# Substitutions in an antibody Fv directed at a DUF424 family protein

A helical glutamate, met by both antibody chains at once, marks the binding site on the target, a DUF424 family protein from Thermoplasmata. All structures and outcomes described here are computationally predicted rather than measured.

Target sequence: MSGTFYFKEHKHPKETLFAICDSEILGETFRDGDIRITVEESFYGGDLIEEVDLRSVIGSFTIINIVGNRAVDLAIEEGIIDPECVIVIGGVKHAQAVTL

Starting Fv: VH: DVQLQESGPSLVKPSQTLSLTCSVTGDSVRLRGWSWIRKFPGNRLEYMGYVDLDGITYYNPSLKSRISITRDTSKNQYYLDLNSVTTEDTATYYCANRNLLYWGQGTLVTVSA VL: DIVLTQSPATLSVTPGNSVSLSCRASQSVSDYLHWYQQKSHESPRLLIKFATTLESGIPSRFSGSGSGTDFTLSINSVETEDFGMYFCQQFLSNPHTFGGGTKLEIK

Numbering is sequential along each chain. In the starting model, that glutamate, target Glu77, pairs with light-chain Lys49 and touches heavy-chain Asn97 and Leu101. Light-chain aromatic residues cover target Ile76 and Pro83.

## Heavy-chain L31F/W34F/L53F/N99L

Heavy-chain Leu31 rests on target Gly59, and heavy-chain Leu53 on target Phe61, Ile80 and Thr99. Heavy-chain Trp34 has no stable contact, while Asn99 lies against target Ile76 and hydrogen-bonds to its backbone. The candidate is strongly disfavored by the calculation. No reliable complex emerges, so the cause cannot be assigned to any one substitution.

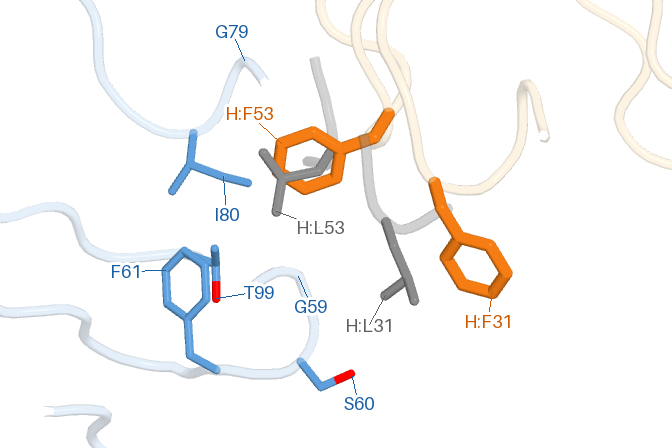
Heavy-chain L53F and L31F near target Gly59, Phe61, Ile80 and Thr99, with old side chains gray, new ones orange and target residues blue. Each close-up shows one of several predicted models, with close polar atoms joined by dashes; only those that persist from model to model count as bonds in the text.

## Light-chain N94K

Asn94, in CDR-L3, makes no lasting contact with the target. With lysine here, computed binding goes up, and the candidate becomes the current lead. Lys94 forms salt bridges with target Asp82 and Glu84, probably because its long, positive side chain can reach this acidic pair. The gain comes despite heavy-chain Asn99 losing its hydrogen bond as it settles against target Glu77.

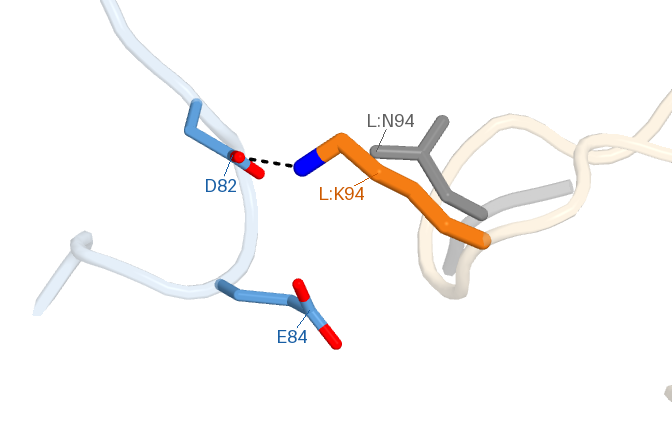
Light-chain N94K with target Asp82 and Glu84.

## Heavy-chain D52I

Asp52, in CDR-H2, only grazes target Gly79. The substitution is predicted to be deleterious and is dropped. Isoleucine finds no steady partner, and so small a change in contacts does not explain the result.

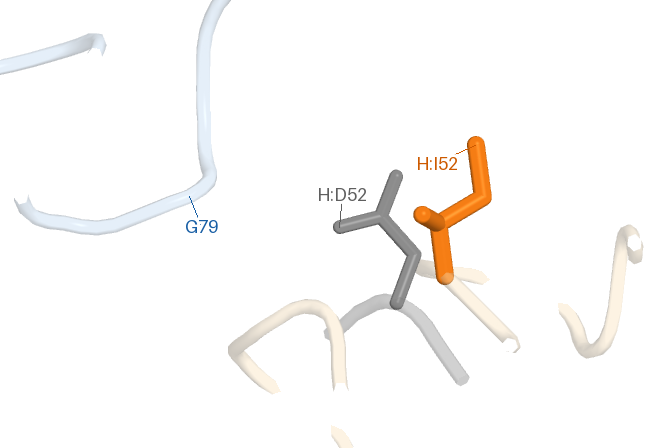
Heavy-chain D52I with target Gly79.

## Light-chain F50K

The ring of Phe50, in CDR-L2, lies across target Asp73, Ile76 and Glu77. Computed binding goes down sharply, and the Fv cannot be placed with confidence. Although lysine complements the nearby acids in charge, it probably cannot replace a broad ring against this helix.

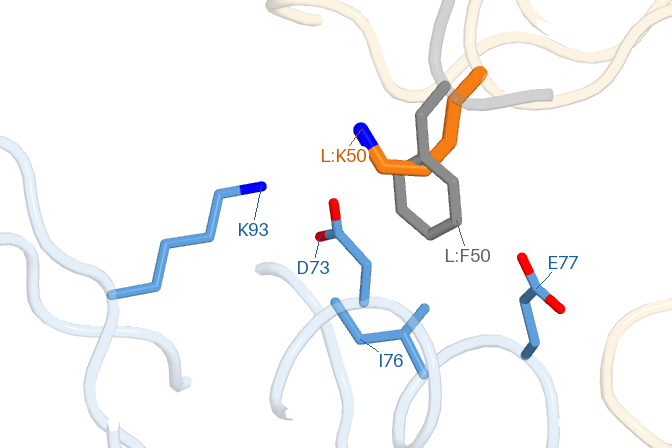
Light-chain F50K with target Asp73, Ile76, Glu77 and Lys93.

## Heavy-chain N99R with light-chain Y32L/L54K/F91L

Heavy-chain Asn99 touches target Ile76 and Glu77. Light-chain Tyr32 and Phe91 cover target Ile76 and Pro83, whereas light-chain Leu54 has no regular partner. The calculation strongly disfavors this combination and gives no dependable binding mode. Removing two rings from the hydrophobic patch may contribute, but their effect is not isolated.

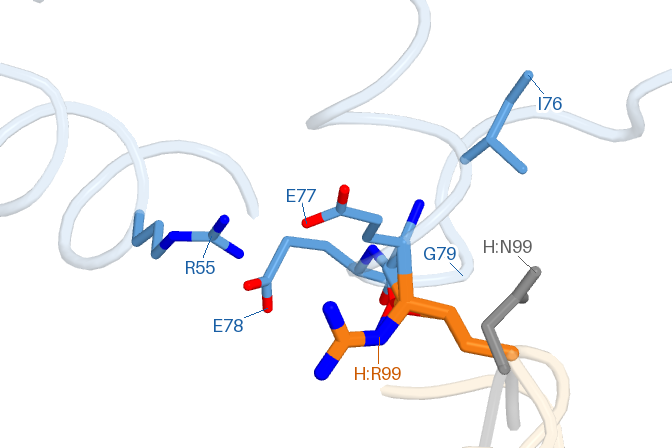
Heavy-chain N99R with target Arg55, Ile76, Glu77 and Glu78.

## Heavy-chain L31F/R98L with light-chain Y32F/S93A

Heavy-chain Arg98, in CDR-H3, pairs with target Asp82 and hydrogen-bonds to the target backbone at Gly79. Light-chain Tyr32 covers target Ile76 and Pro83. Heavy-chain Leu31 merely brushes target Gly59 and Ser60, and light-chain Ser93 skims target Glu84. Together the substitutions are predicted to be highly deleterious, and the bound arrangement is uncertain. Loss of the arginine's salt bridge is one plausible cause among several.

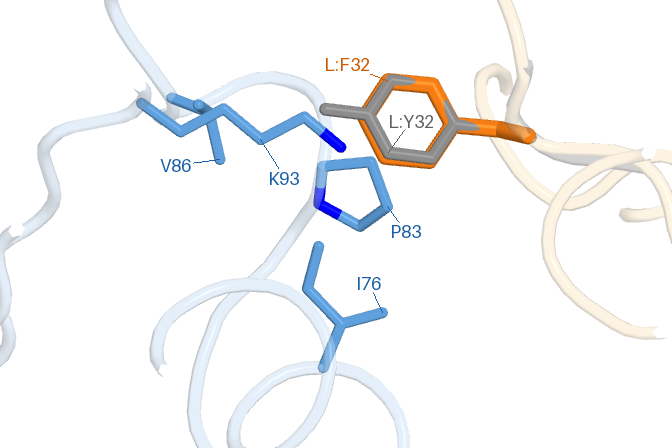
Light-chain Y32F, overlaid on the earlier design's pose, with target Ile76, Pro83, Val86 and Lys93.

## Heavy-chain D54N

Asp54, in CDR-H2, sits against target Thr99, near the C-terminus. Asparagine is favored by the calculation and joins light-chain N94K in the current lead. It hydrogen-bonds to the backbone of target Val98 and Leu100 and touches target Thr99 and Leu100. The likely reason is that an amide can donate hydrogen bonds to backbone oxygens, which a charged carboxylate cannot.

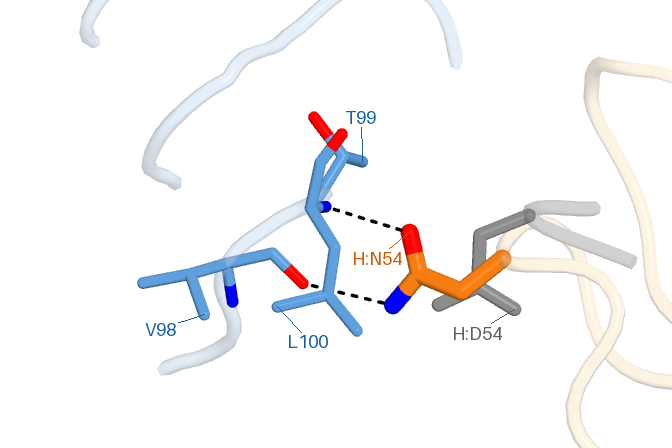
Heavy-chain D54N with target Val98, Thr99 and Leu100.

## Heavy-chain N99V

Asn99, in CDR-H3, leans on target Ile76 and Glu77. The substitution is predicted to be neutral, leaving the current lead unchanged. Valine touches the same residues, which suggests that fit matters more here than the amide does.

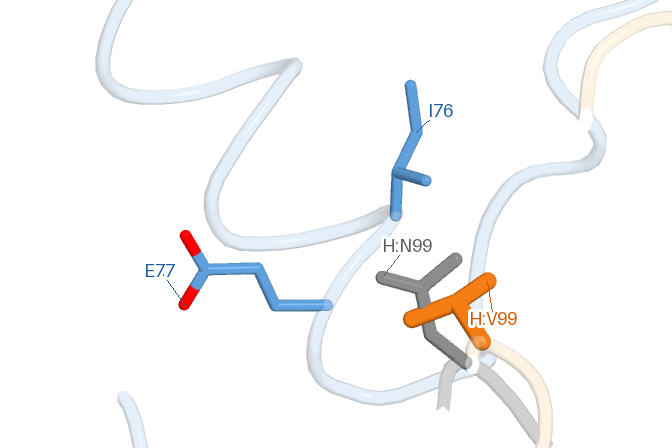
Heavy-chain N99V with target Ile76 and Glu77.

## Heavy-chain N99V/L100V with light-chain L33F/T53K

Heavy-chain Asn99 contacts target Ile76 and Glu77, while heavy-chain Leu100 and light-chain Leu33 and Thr53 lack persistent target contacts. Computed binding goes up, and all four substitutions enter the current lead. Heavy-chain Val99 preserves the packing, and the only new interaction is a salt bridge from light-chain Lys53 to target Asp73. That bridge may explain the gain, but it is not tested alone, and the other substitutions could act indirectly.

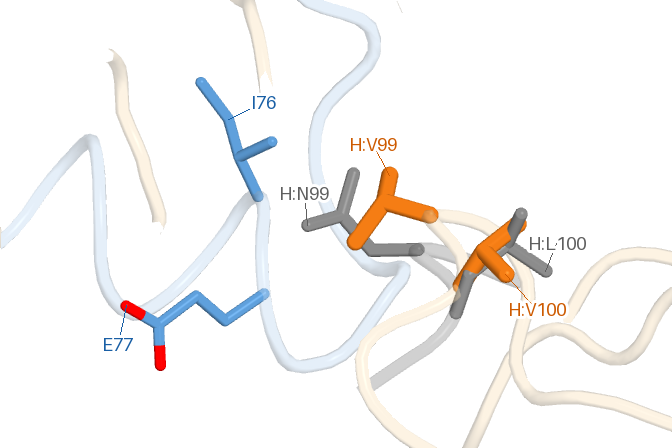
Heavy-chain N99V/L100V with target Ile76 and Glu77.

## Heavy-chain R32E

Arg32, in CDR-H1, lies along target Glu78, forms a salt bridge with it and hydrogen-bonds to the backbone of target Arg55. The charge reversal is heavily disfavored by the calculation. No trustworthy complex results, presumably because glutamate turns attraction to target Glu78 into repulsion.

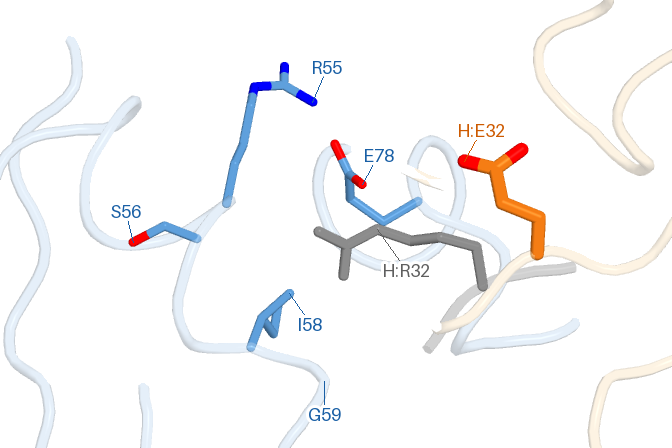
Heavy-chain R32E with target Arg55, Gly59 and Glu78.

## Light-chain Y32D/K49N/F50H/L92F

Light-chain Tyr32 and Phe50 flank target Ile76, framework Lys49 pairs with target Glu77, and light-chain Leu92 touches target Pro83 and Glu84. Computed binding goes down steeply, and the model settles on no clear orientation. Disturbing aromatic packing and a salt bridge together may be responsible, though the individual effects are unknown.

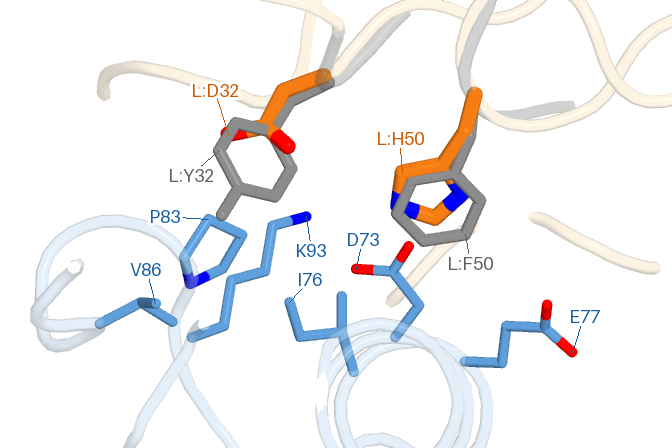
Light-chain Y32D/F50H, overlaid on the earlier design's pose, with target Asp73, Ile76, Glu77 and Pro83.

## Light-chain F50D

Phe50 spans target Asp73, Ile76 and Glu77 in the current lead. Aspartate here is predicted to be deleterious. It loses the ring's packing and sets a negative charge beside target Glu77, while light-chain Phe91 loses touch with target Pro83. Since both charges fare poorly at this position, the nonpolar ring itself probably matters.

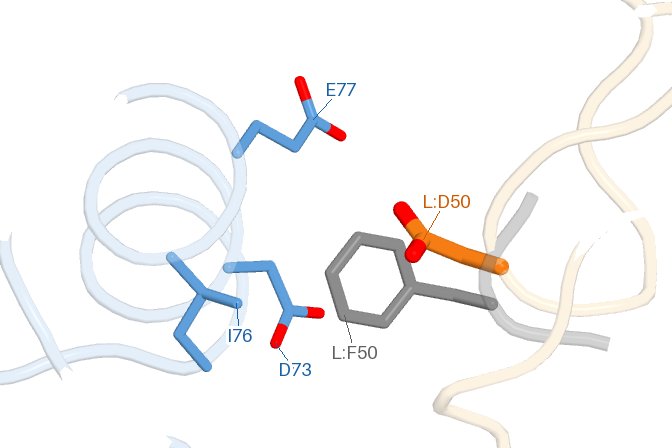
Light-chain F50D with target Asp73, Ile76 and Glu77.

## Heavy-chain L31F/R32K/D52R/N54R

On the heavy chain, Leu31 touches target Gly59, Arg32 holds target Arg55 and Glu78, Asp52 has no steady partner, and Asn54 engages the target's C-terminal backbone. The calculation disfavors the candidate by a wide margin.

Heavy-chain Lys32 keeps only the salt bridge, Phe31 scarcely reaches target Gly59, and Arg52 stays unengaged. Heavy-chain Arg54 hydrogen-bonds to the backbone of target Thr99 and Leu100. Elsewhere, heavy-chain Leu53 parts from target Phe61 and light-chain Lys94 from target Glu84, suggesting a wider disturbance of the interface.

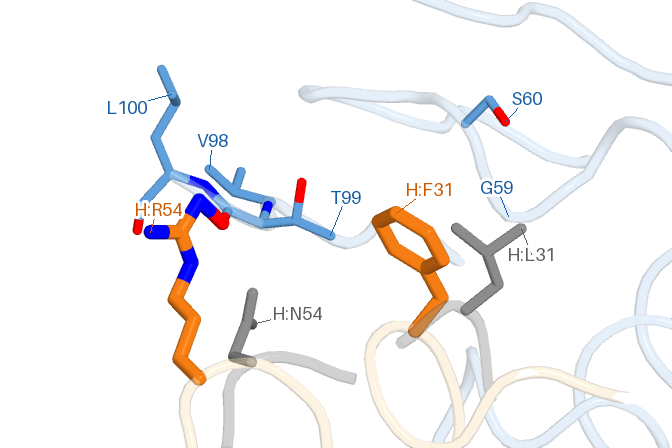
Heavy-chain N54R and L31F with target Gly59, Val98, Thr99 and Leu100.

## Light-chain Y32R

Tyr32, in CDR-L1, rests on target Ile76 and Pro83. With arginine, computed binding goes down. The new side chain hydrogen-bonds to the backbone of target Pro83 but gives up the packing and approaches the positive target Lys93. Light-chain Leu92 also loses contact with target Pro83. The hydrogen bond apparently cannot repay these costs.

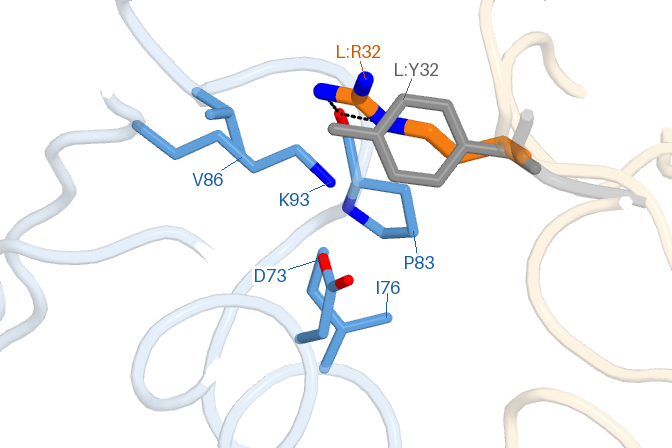
Light-chain Y32R with target Ile76, Pro83 and Lys93.

## Heavy-chain V99S

Val99 fits against target Ile76 and Glu77. Serine is disfavored by the calculation. It hydrogen-bonds to the backbone of both residues but no longer packs against the isoleucine. Heavy-chain Asn97 also loses its hydrogen bond to target Glu77, and heavy-chain Arg32 its packing with target Glu78. Serine may be too small for a space that asparagine and valine both fill.

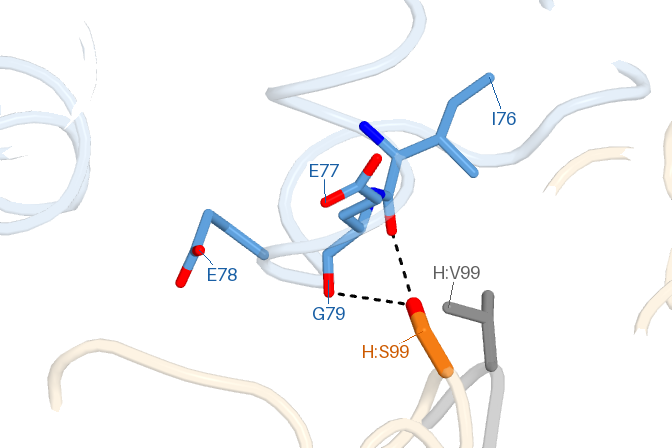
Heavy-chain V99S with target Ile76, Glu77, Glu78 and Gly79.

## Heavy-chain R32K

Arg32 links target Glu78 with the backbone of target Arg55. This charge-preserving substitution is predicted to be deleterious. Lysine retains the packing and salt bridge with the glutamate but loses the backbone hydrogen bond. Arginine's longer, forked side chain seems better able to serve both partners.

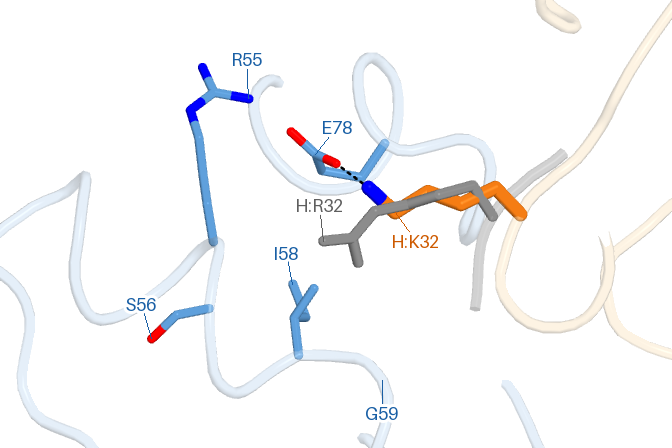
Heavy-chain R32K with target Arg55, Gly59 and Glu78.

## Heavy-chain R32H/L53I with light-chain S93T/K94R

Heavy-chain Arg32 engages target Arg55 and Glu78, and heavy-chain Leu53 touches target Phe61 and Thr99. Light-chain Ser93 grazes target Glu84, while light-chain Lys94 pairs with target Asp82 and Glu84. Computed binding goes down markedly.

Heavy-chain His32 hydrogen-bonds to target Glu78 but lacks the salt bridge and the link to target Arg55. The other new residues keep their predecessors' contacts, so histidine is the likeliest cause, although it is not tested alone.

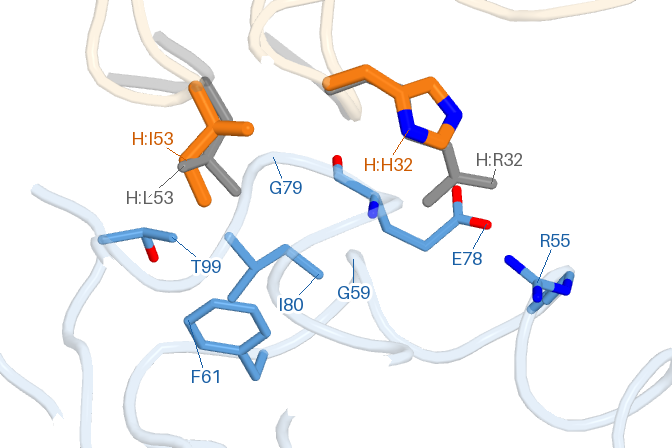
Heavy-chain L53I and R32H with target Arg55, Phe61, Glu78 and Thr99.

## The final design and what the target asks of a binder

The best design overall carries heavy-chain D54N/N99V/L100V and light-chain L33F/T53K/N94K. The calculation strongly favors it over the starting Fv and models its interface with confidence.

Final Fv: VH: DVQLQESGPSLVKPSQTLSLTCSVTGDSVRLRGWSWIRKFPGNRLEYMGYVDLNGITYYNPSLKSRISITRDTSKNQYYLDLNSVTTEDTATYYCANRVVLYWGQGTLVTVSA VL: DIVLTQSPATLSVTPGNSVSLSCRASQSVSDYFHWYQQKSHESPRLLIKFATKLESGIPSRFSGSGSGTDFTLSINSVETEDFGMYFCQQFLSKPHTFGGGTKLEIK

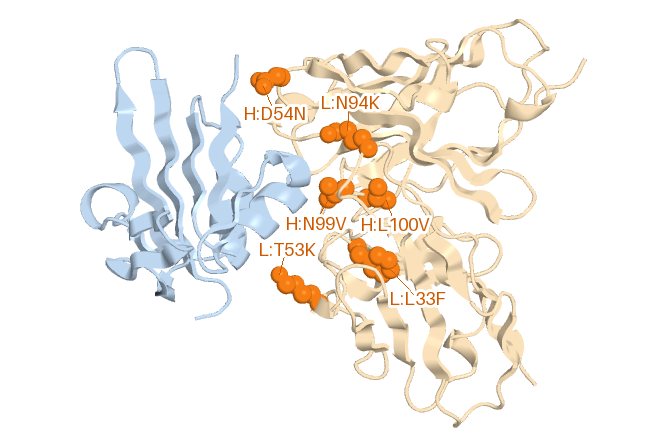
The final complex, with the target pale blue, the binder pale orange and side chains that differ from the start as orange spheres.

The predictions favor an aromatic center surrounded by positive charges. Light-chain Tyr32, Phe50 and Phe91 cover the patch formed by target Ile76 and Pro83. Around them, heavy-chain Arg32 and Arg98 pair with target Glu78 and Asp82, and light-chain Lys49, Lys53 and Lys94 meet target Glu77, Asp73 and the Asp82–Glu84 pair, respectively. Heavy-chain position 32 does best with arginine, which also reaches the target backbone. Heavy-chain position 54 prefers an amide to an acid, and heavy-chain position 99 accepts valine or asparagine.

The predictions argue against charged replacements for the rings at light-chain positions 32 and 50, an acid facing target Glu78, isoleucine at heavy-chain position 52, and new hydrogen bonds gained at the expense of packing against target Ile76.